# Shaping a minibinder for a Bavariicoccus seileri pyruvyl transferase family protein

The target is a polysaccharide pyruvyl transferase family protein from Bavariicoccus seileri: MLAPKLIEEGLANNKKYKVAIIPHFKEQNHSFFAQLAKELDGSKLIDLRDEPHHVVEQIAQSELVISSSLHGLIVADSFRVPNLHLVVTNKLLGDGFKFDDYYSAYGLSHEYISFDEINDISKIPEMINNSYRITDEMVSEMQKNMIEAFPFNKDEGE

The starting binder has 66 residues: SVALFVLYLLRREQREFARFLRKVKNGETGLSEEEAEEEIKEYEIEIKIDERYYKVFYRIEELKNQ

In silico complex, binder last:
């Protein structure tokens, strides 16, 4: 594995994909993701169960990310790749607290789009760019001291 | 640290899995045997993903401190 600093700089300068499509593993075979992979130009469908360094490289080599998995969003933010949370099923309703916890560490409310709100998939790149809220400064601060930024509290039920 | 957040996800999922297994043993889920087995497999996959990405972010952060 390459050193993270070298990986970030080299991969960020070598974009291979316009949009990485990252389903939660429970949704890997959902028809909407298959439609995106087929019809969205320059897209790459990713399986988070693949070797994780390979997955991370693919994400870093992407201009944009649309993901139903929190791991996909976290990796994208870590590599400064604009991204958007996509919801395709109710299977992940119990995971809402994980998204809330993550975005609250940036001082943000959790925001997402449902797949049935997307009328024209060719607009997805614009939707990502217009909705993305996390700056390079926010990522740098998160990487320095996440414990102080994370709400490790009892709201999540034990 | 991103690694610590992913570790938080892992530990939360492990606790939820342990609670689910206790409910299965006590007959408290309302699930068929087949449904419960499928849910167990899904927990195991989620935990495996959490573990693998924790290692990735731990390694990334370890190298940034050199």
């Amino acid at each position: 594995m390459l050193a993270p600093k070298l990986i970030e700089e080299g991969l960020a300068n070598n974009k291979k994909y316009k949009v990485a499509i990252i389903p939660h593993f429970k949704e890997q075979n959902h028809s909407f993701f298959a439609q995106l992979a087929k019809e969205l130009d320059g897209s790459k469908l990713i399986d988070l169960r693949d070797e994780p360094h390979h997955v991370v490289e693919q994400i870093a080599q992407s201009e944009l990310v649309i993901s139903s998995s929190l791991h996909g969003l976290i990796v994208a933010d870590s590599f400064r790749v604009p991204n958007l949370h996509l919801v395709v099923t109710n299977k992940l309703l119990g995971d809402g607290f994980k998204f809330d916890d993550y975005y609250s560490a940036y001082g943000l409310s959790h925001e997402y789009i449902s797949f049935d709100e997307i009328n024209d998939i060719s607009k997805i790149p614009e939707m990502i760019n217009n909705s993305y809220r996390i700056t390079d400064e926010m990522v740098s601060e998160m990487q320095k001291n996440m414990i102080e930024a994370f709400p490790f509290n009892k709201d999540e039920g034990e | 640290s991103v690694a610590l957040f992913v570790l938080y996800l892992l530990r939360r999922e492990q606790r939820e899995f342990a609670r689910f297994l206790r409910k299965v043993k006590n007959g408290e889920t309302g699930l068929s045997e087949e449904e419960a087995e499928e849910e167990i497999k899904e927990y195991e996959i989620e935990i495996k993903i959490d573990e693998r990405y924790y290692k990735v972010f731990y390694r990334i952060e370890e190298l940034k401190n050199q």

Two binder helices cover the site. On helix 1, Phe5, Tyr8 and Leu9 meet a target surface that mixes nonpolar Leu70 and Ile74 with Lys98, Asp101 and Tyr102. Helix 2 runs from the target loop bearing Phe25 and Lys26, past target Pro52 and His71, toward target Val75 and Ser78.

All complexes here are computer models, so every binding outcome is a prediction, not a measurement. Each trial makes replacements in the best binder so far, called the incumbent.

## Trial 1

Phe5Ala removes a helix 1 ring that lies against target Ile74, Asp101, Tyr102, Met146 and Phe150. Glu42Gln neutralizes a helix 2 residue that touches target Phe25 and forms a salt bridge with target Lys26.

The pair is predicted to diminish binding greatly. Ala5 reaches only target Ile74, Gln42 lacks the salt bridge, and the binder shifts. Lost nonpolar packing and lost charge pairing could both contribute.

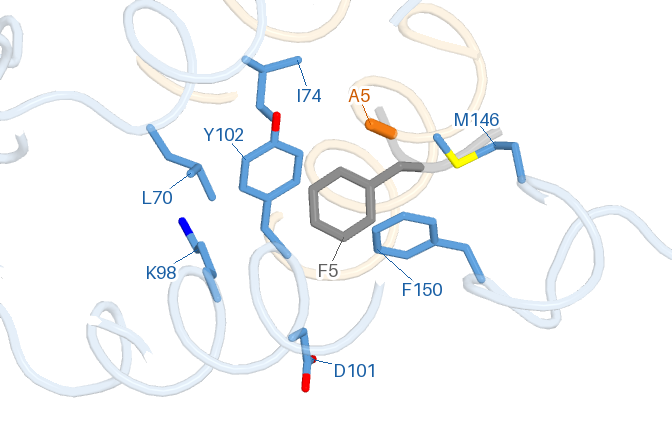
Phe5Ala near target Ile74, Tyr102 and Met146, with the old side chain gray, the new one orange and target residues blue. Here and below, any dashes link polar atoms that lie close in one sampled model; a bond that most other predictions lack is treated as absent in the text.

## Trial 2

This trial combines Val2Pro, Glu42Leu and Tyr53Asn. Val2 only grazes the target, while Glu42 pairs with target Lys26. Tyr53, on helix 2, hydrogen-bonds to the backbone of target Leu48 and rests against target Pro52, His71 and Val75.

The variant underperforms badly in silico. It cannot be placed reliably on the target, so its contacts are unknown. Asparagine is plausibly too short to stand in for tyrosine, although the other replacements may also matter.

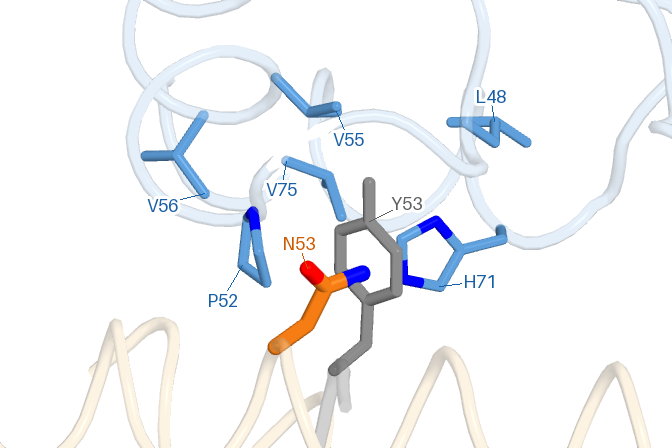
Tyr53Asn with target Leu48, Pro52, His71 and Val75.

## Trial 3

Leu9Trp enlarges a helix 1 side chain lying against target Leu70 and Lys98. Arg12Gln alters one that brushes target Phe97 and Lys98.

Together they are predicted to be very harmful. Trp9 adds contacts with target Ile74, Asp101 and Tyr102, but binder Tyr8 stops packing against that aspartate and Gln12 finds no lasting partner. The bulky indole may crowd its neighbors: touching more of the target need not mean fitting it better.

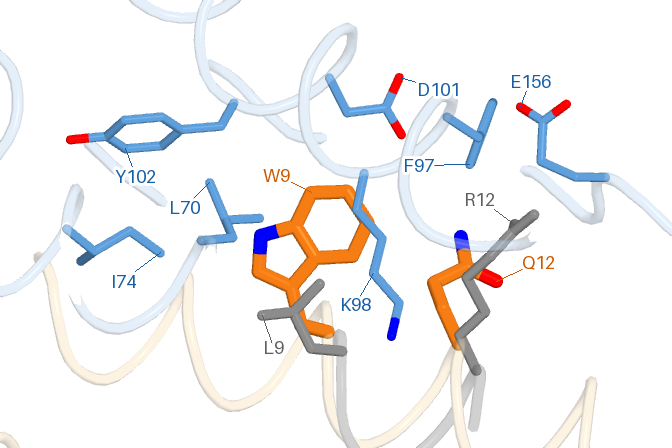
Leu9Trp and Arg12Gln beside target Leu70, Phe97, Lys98 and Asp101.

## Trial 4

Leu9Gln puts an amide where leucine meets target Leu70 and Lys98. Arg52Phe replaces a helix 2 residue that touches target Pro52 and hydrogen-bonds to the backbone of target Arg49.

Predicted binding falls steeply, and no dependable arrangement of the complex emerges. One possible cause is the cost of burying a polar group against the target's leucine.

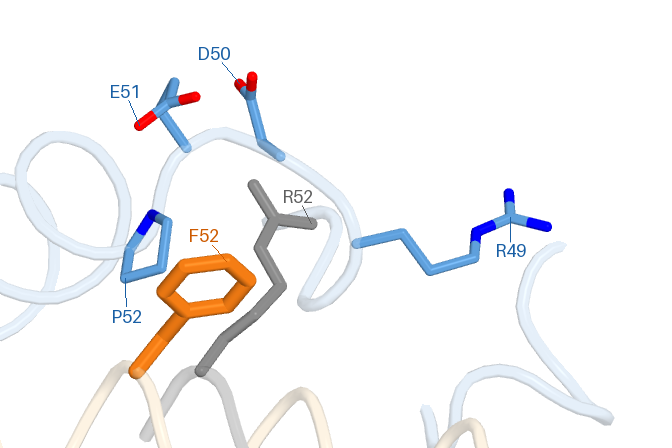
Arg52Phe alongside target Arg49 through Pro52.

## Trial 5

Ser1Lys changes the binder's first residue, loosely adjacent to target Met142 and Met146. Phe5Ile exchanges the ring contacting target Ile74, Asp101 and Tyr102 for a branched side chain.

This combination is predicted to be strongly harmful. Lys1 reaches target Ile147, but Ile5 meets only target Tyr102 and Met142, and binder Tyr53 loses target His71. Nonpolar character alone seems insufficient at position 5, where shape probably matters too.

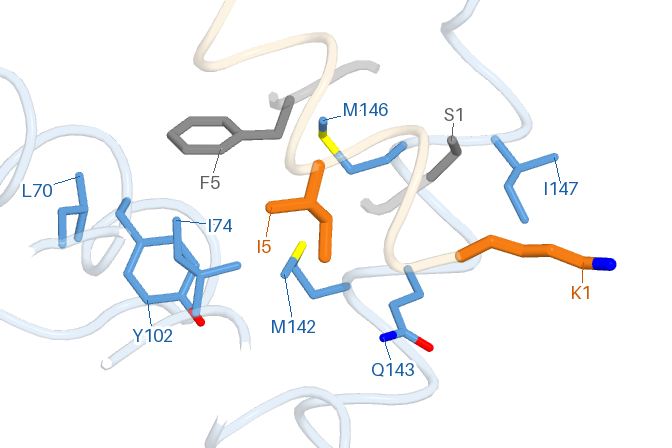
Phe5Ile and Ser1Lys with target Tyr102, Met142 and Ile147.

## Trial 6

The replacements are Phe5Trp, Tyr8Asn and Ile60Ala. Phe5 occupies the patch around target Tyr102, Tyr8 hydrogen-bonds to target Asp101, and Ile60 touches target Pro4.

In silico, the variant underperforms by a wide margin. Trp5 reaches target Ala105, Asn8 lacks the hydrogen bond, and the binder moves, drawing its Leu9 off target Leu70 and Lys98. Smaller and larger residues at position 5 have now both fared poorly, suggesting a close fit for phenylalanine, though none was tested alone.

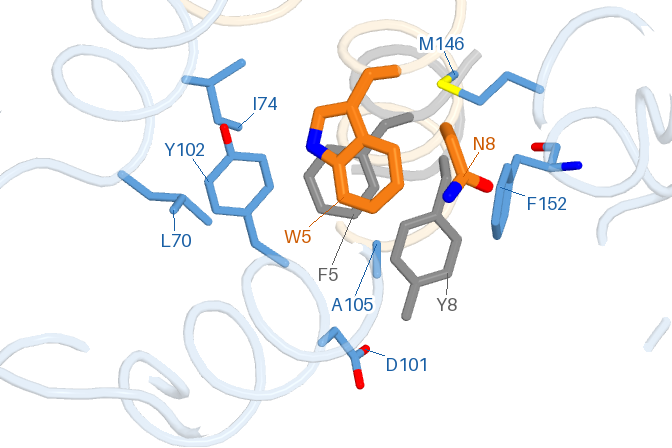
Phe5Trp and Tyr8Asn near target Asp101, Tyr102, Ala105 and Phe152.

## Trial 7

Ile49Thr, Arg52Met and Tyr53Val all fall in the middle of helix 2. Ile49 contacts target Phe25, Arg49 and His71, while Arg52 and Tyr53 hydrogen-bond to the target backbone at Arg49 and Leu48, respectively.

The set is predicted to diminish binding sharply. The binder's placement is too uncertain to assign contacts, but neither methionine nor valine has a side chain that can donate those hydrogen bonds, and valine offers much less surface than tyrosine.

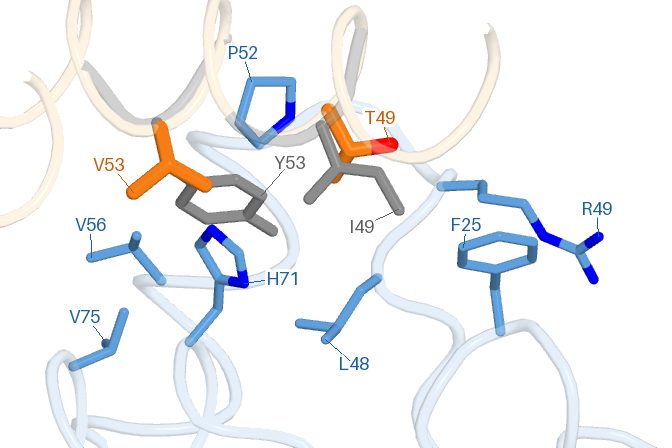
Tyr53Val and Ile49Thr, overlaid on the incumbent's pose, near target Phe25, Leu48 and His71.

## Trial 8

Arg12His changes a residue skimming target Phe97 and Lys98, Glu42Trp replaces the partner of target Lys26, and Tyr53His shortens the aromatic residue reaching target Leu48.

A large loss of binding is predicted. His12 and Trp42 pack against their predecessors' neighbors, and His53 hydrogen-bonds to target His71. However, the bond to target Leu48 disappears and the binder shifts, so histidine may lack the reach needed here.

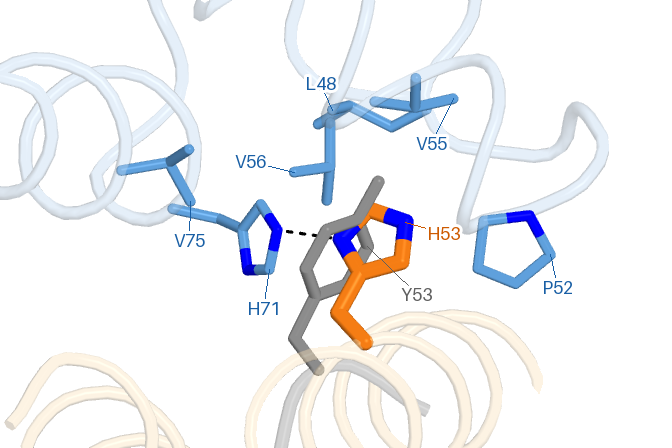
Tyr53His among target Leu48, Val55 and His71.

## Trial 9

Ile49Leu moves a branch in the side chain facing target Phe25, Arg49 and His71. Arg52Asn shortens the residue that touches target Pro52 and bonds to the backbone of target Arg49.

The pair is predicted to boost binding, and this variant becomes the incumbent. Leu49 trades target His71 for target Leu48, while Asn52 stays against target Pro52 without the hydrogen bond. Leucine may fit the loop better, and removing a positive charge near target Arg49 may ease repulsion. The two contributions cannot be separated.

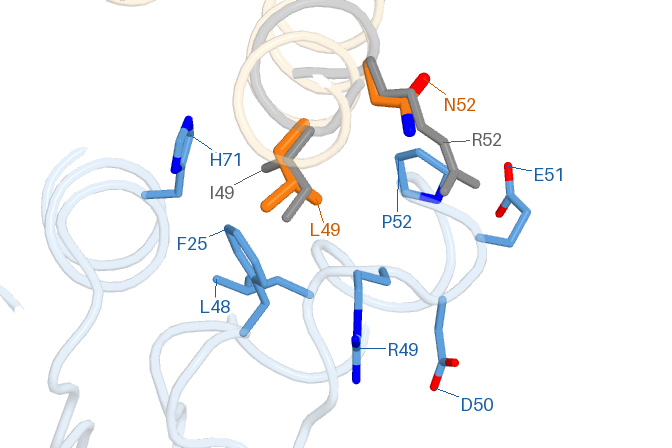
Ile49Leu and Arg52Asn beside target Phe25, Leu48, Arg49 and Pro52.

## Trial 10

Next come Leu9Pro, Arg11Glu and Phe57Leu. Leu9 contacts target Leu70 and Lys98, Arg11 has no consistent target partner, and Phe57, on helix 2, covers target Val75 and Ser78.

The variant falls far below the incumbent in silico. Pro9 disengages, Leu57 keeps only target Val75, and in the shifted complex binder Tyr8 loses its hydrogen bond to target Asp101. Proline lacks the backbone NH that a helix uses for hydrogen bonding and probably distorts helix 1.

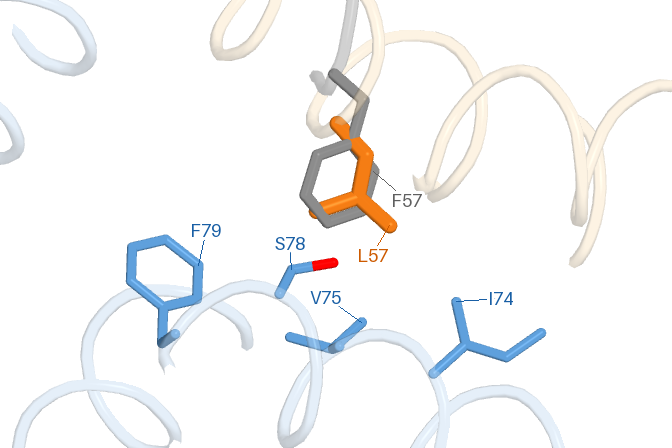
Phe57Leu opposite target Ile74, Val75, Ser78 and Phe79.

## Trial 11

Glu42Asp shortens the acid paired with target Lys26. Phe57Met places a flexible chain over target Val75 and Ser78. Lys64Glu reverses the charge of a residue that touches target Pro4 and pairs with target Glu8.

These replacements are predicted to be helpful, and all three pass into the new incumbent. Met57 adds target Ile74 to its contacts, as does binder Val6. Asp42 remains against target Phe25 and Lys26, while Glu64 hardly engages the target. Both salt bridges are gone, so improved nonpolar fit may outweigh them.

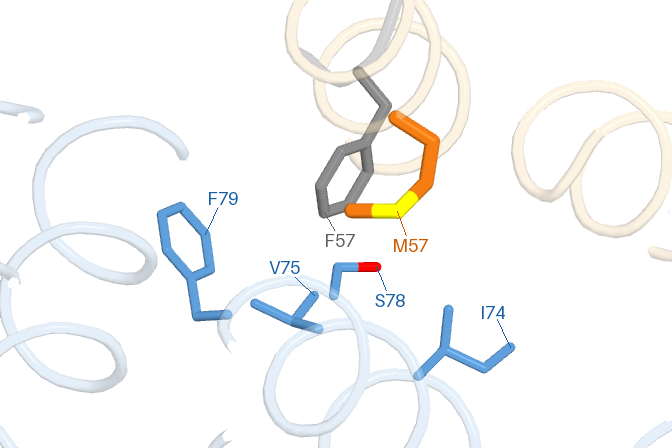
Phe57Met with target Ile74, Val75 and Ser78.

## Trial 12

Val2Thr introduces a hydroxyl into a side chain now resting on target Met142. Asp50Tyr replaces a helix 2 residue hydrogen-bonded to target His71.

The variant underperforms in silico. Thr2 leaves target Met142, and Tyr50 packs against target His71 while binder Tyr53 loses both that histidine and target Val75. Either the added polarity at position 2 or the disturbance of Tyr53 could be responsible.

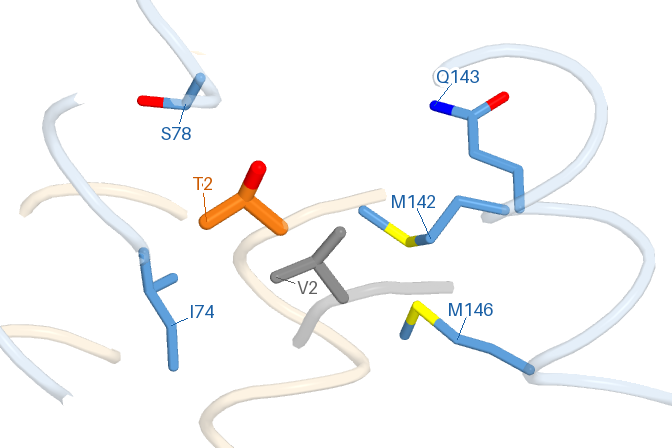
Val2Thr near target Ile74, Ser78 and Met142.

## Trial 13

Glu13Ser replaces the helix 1 acid paired with target Lys98. Tyr53Trp enlarges the ring that bonds to target Leu48 and sits among target Pro52, Val55, His71 and Val75.

The pair is predicted to be severely harmful. Trp53 still packs broadly, but the backbone hydrogen bond and the salt bridge vanish, and the binder moves. Aromatic bulk may be no substitute for a well-placed hydroxyl, although the lost charge could also count.

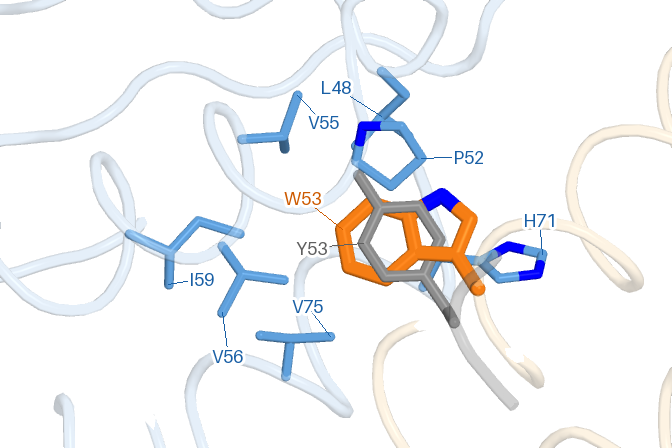
Tyr53Trp among target Leu48, Val55, Val56, His71 and Val75.

## Trial 14

Tyr8Met and Tyr53Asn replace tyrosines that both pack against and hydrogen-bond to the target, at its Asp101 and Leu48, respectively.

Modeled binding diminishes greatly. Met8 holds no persistent contact, Asn53 touches only target His71, and the binder slips from its position. Each helix has probably lost an anchor.

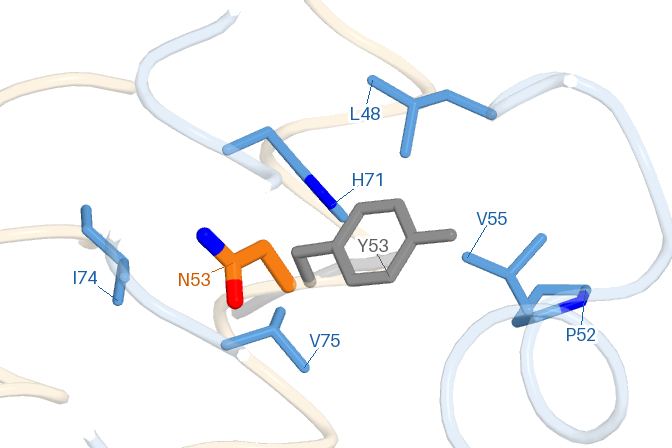
Tyr53Asn facing target Leu48, Pro52, Val55 and His71.

## Trial 15

Val2Thr and Asp50Tyr return, at the positions contacting target Met142 and His71. With them comes Arg59Glu, at a helix 2 position with no regular target partner.

The combination is predicted to be harmful. Glu59 gains a hydrogen bond to target His53, but Thr2 exchanges target Met142 for Ser78, and binder Tyr53 again loses target His71 and Val75. The added bond apparently cannot compensate.

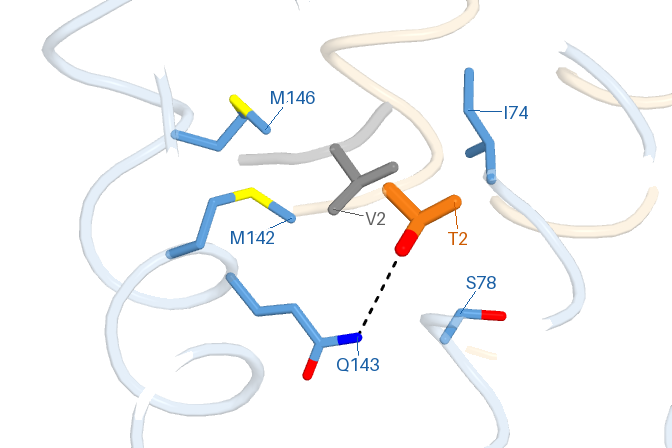
Val2Thr with target Ser78, Met142 and Met146.

## Trial 16

Leu4Met changes a helix 1 residue lying on target Ile147 and Phe150, while Asp50Tyr again replaces the acid bonded to target His71.

The pair is predicted to be harmless but offers no clear gain, so the incumbent stays. Met4 meets target Met146, and Tyr50 lies against target His71 and hydrogen-bonds to target Lys98. Binder Tyr53 keeps the histidine this time. Tyrosine can thus be tolerated at position 50, which casts suspicion on Val2Thr in trials 12 and 15 without isolating it.

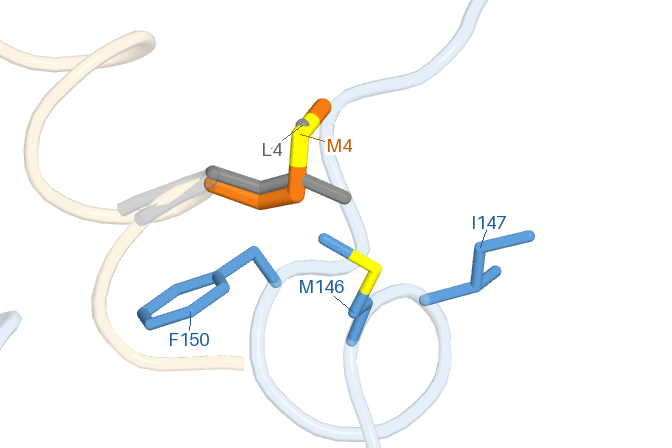
Leu4Met beside target Met146, Ile147 and Phe150.

## Trial 17

Asp50His offers target His71 a different partner. Met57Asn puts a short amide where methionine spans target Ile74, Val75 and Ser78.

Predicted binding is essentially unchanged, and neither replacement is kept. His50 both touches and hydrogen-bonds to target His71, while Asn57 hydrogen-bonds to target Ser78. These interactions may offset the lost nonpolar packing.

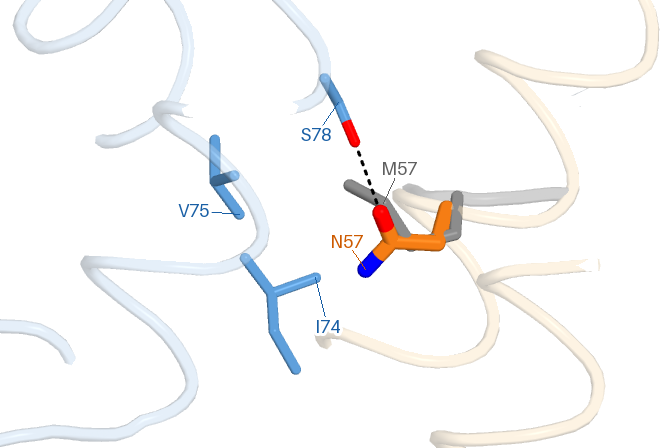
Met57Asn near target Ile74, Val75 and Ser78.

## The resulting design and what the target favors

The best design in silico carries Glu42Asp, Ile49Leu, Arg52Asn, Phe57Met and Lys64Glu: SVALFVLYLLRREQREFARFLRKVKNGETGLSEEEAEEEIKDYEIEIKLDENYYKVMYRIEELENQ

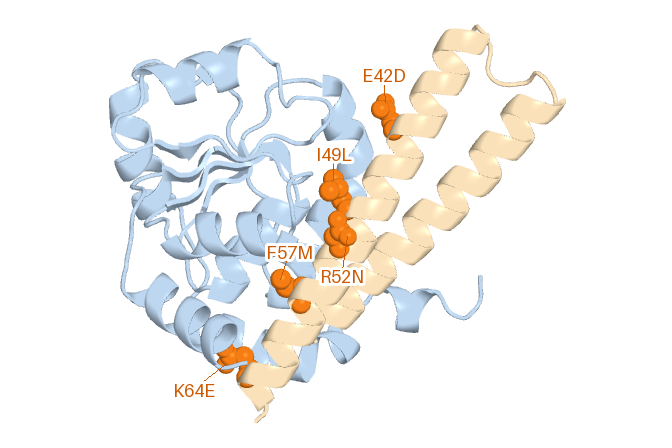
The final complex, with the target pale blue, the binder pale orange and side chains that differ from the start as orange spheres.

Because replacements were always made in groups, the preference at each position is an inference. On helix 1, the predictions favor phenylalanine at 5 against target Ile74 and Tyr102, tyrosine at 8 to bond with target Asp101, and leucine at 9 against target Leu70 and Lys98. On helix 2, they favor tyrosine at 53, whose ring packs among nonpolar target residues while its hydroxyl reaches the backbone of target Leu48. These positions appear to carry the interface, since every variant altering one does far worse in silico.

Around them, the predictions favor leucine at 49 together with asparagine at 52, and methionine at 57 together with aspartate at 42 and glutamate at 64. Valine appears preferable to threonine at 2. Position 50 can accept aspartate, histidine or tyrosine beside target His71, and position 57 can accept an amide that bonds to target Ser78. The starting salt bridges at binder positions 42 and 64 appear dispensable.

The predictions argue against shrinking the central residues, enlarging them to tryptophan, or placing proline within helix 1. They favor preserving that core and adjusting the size, flexibility and charge of the side chains around it.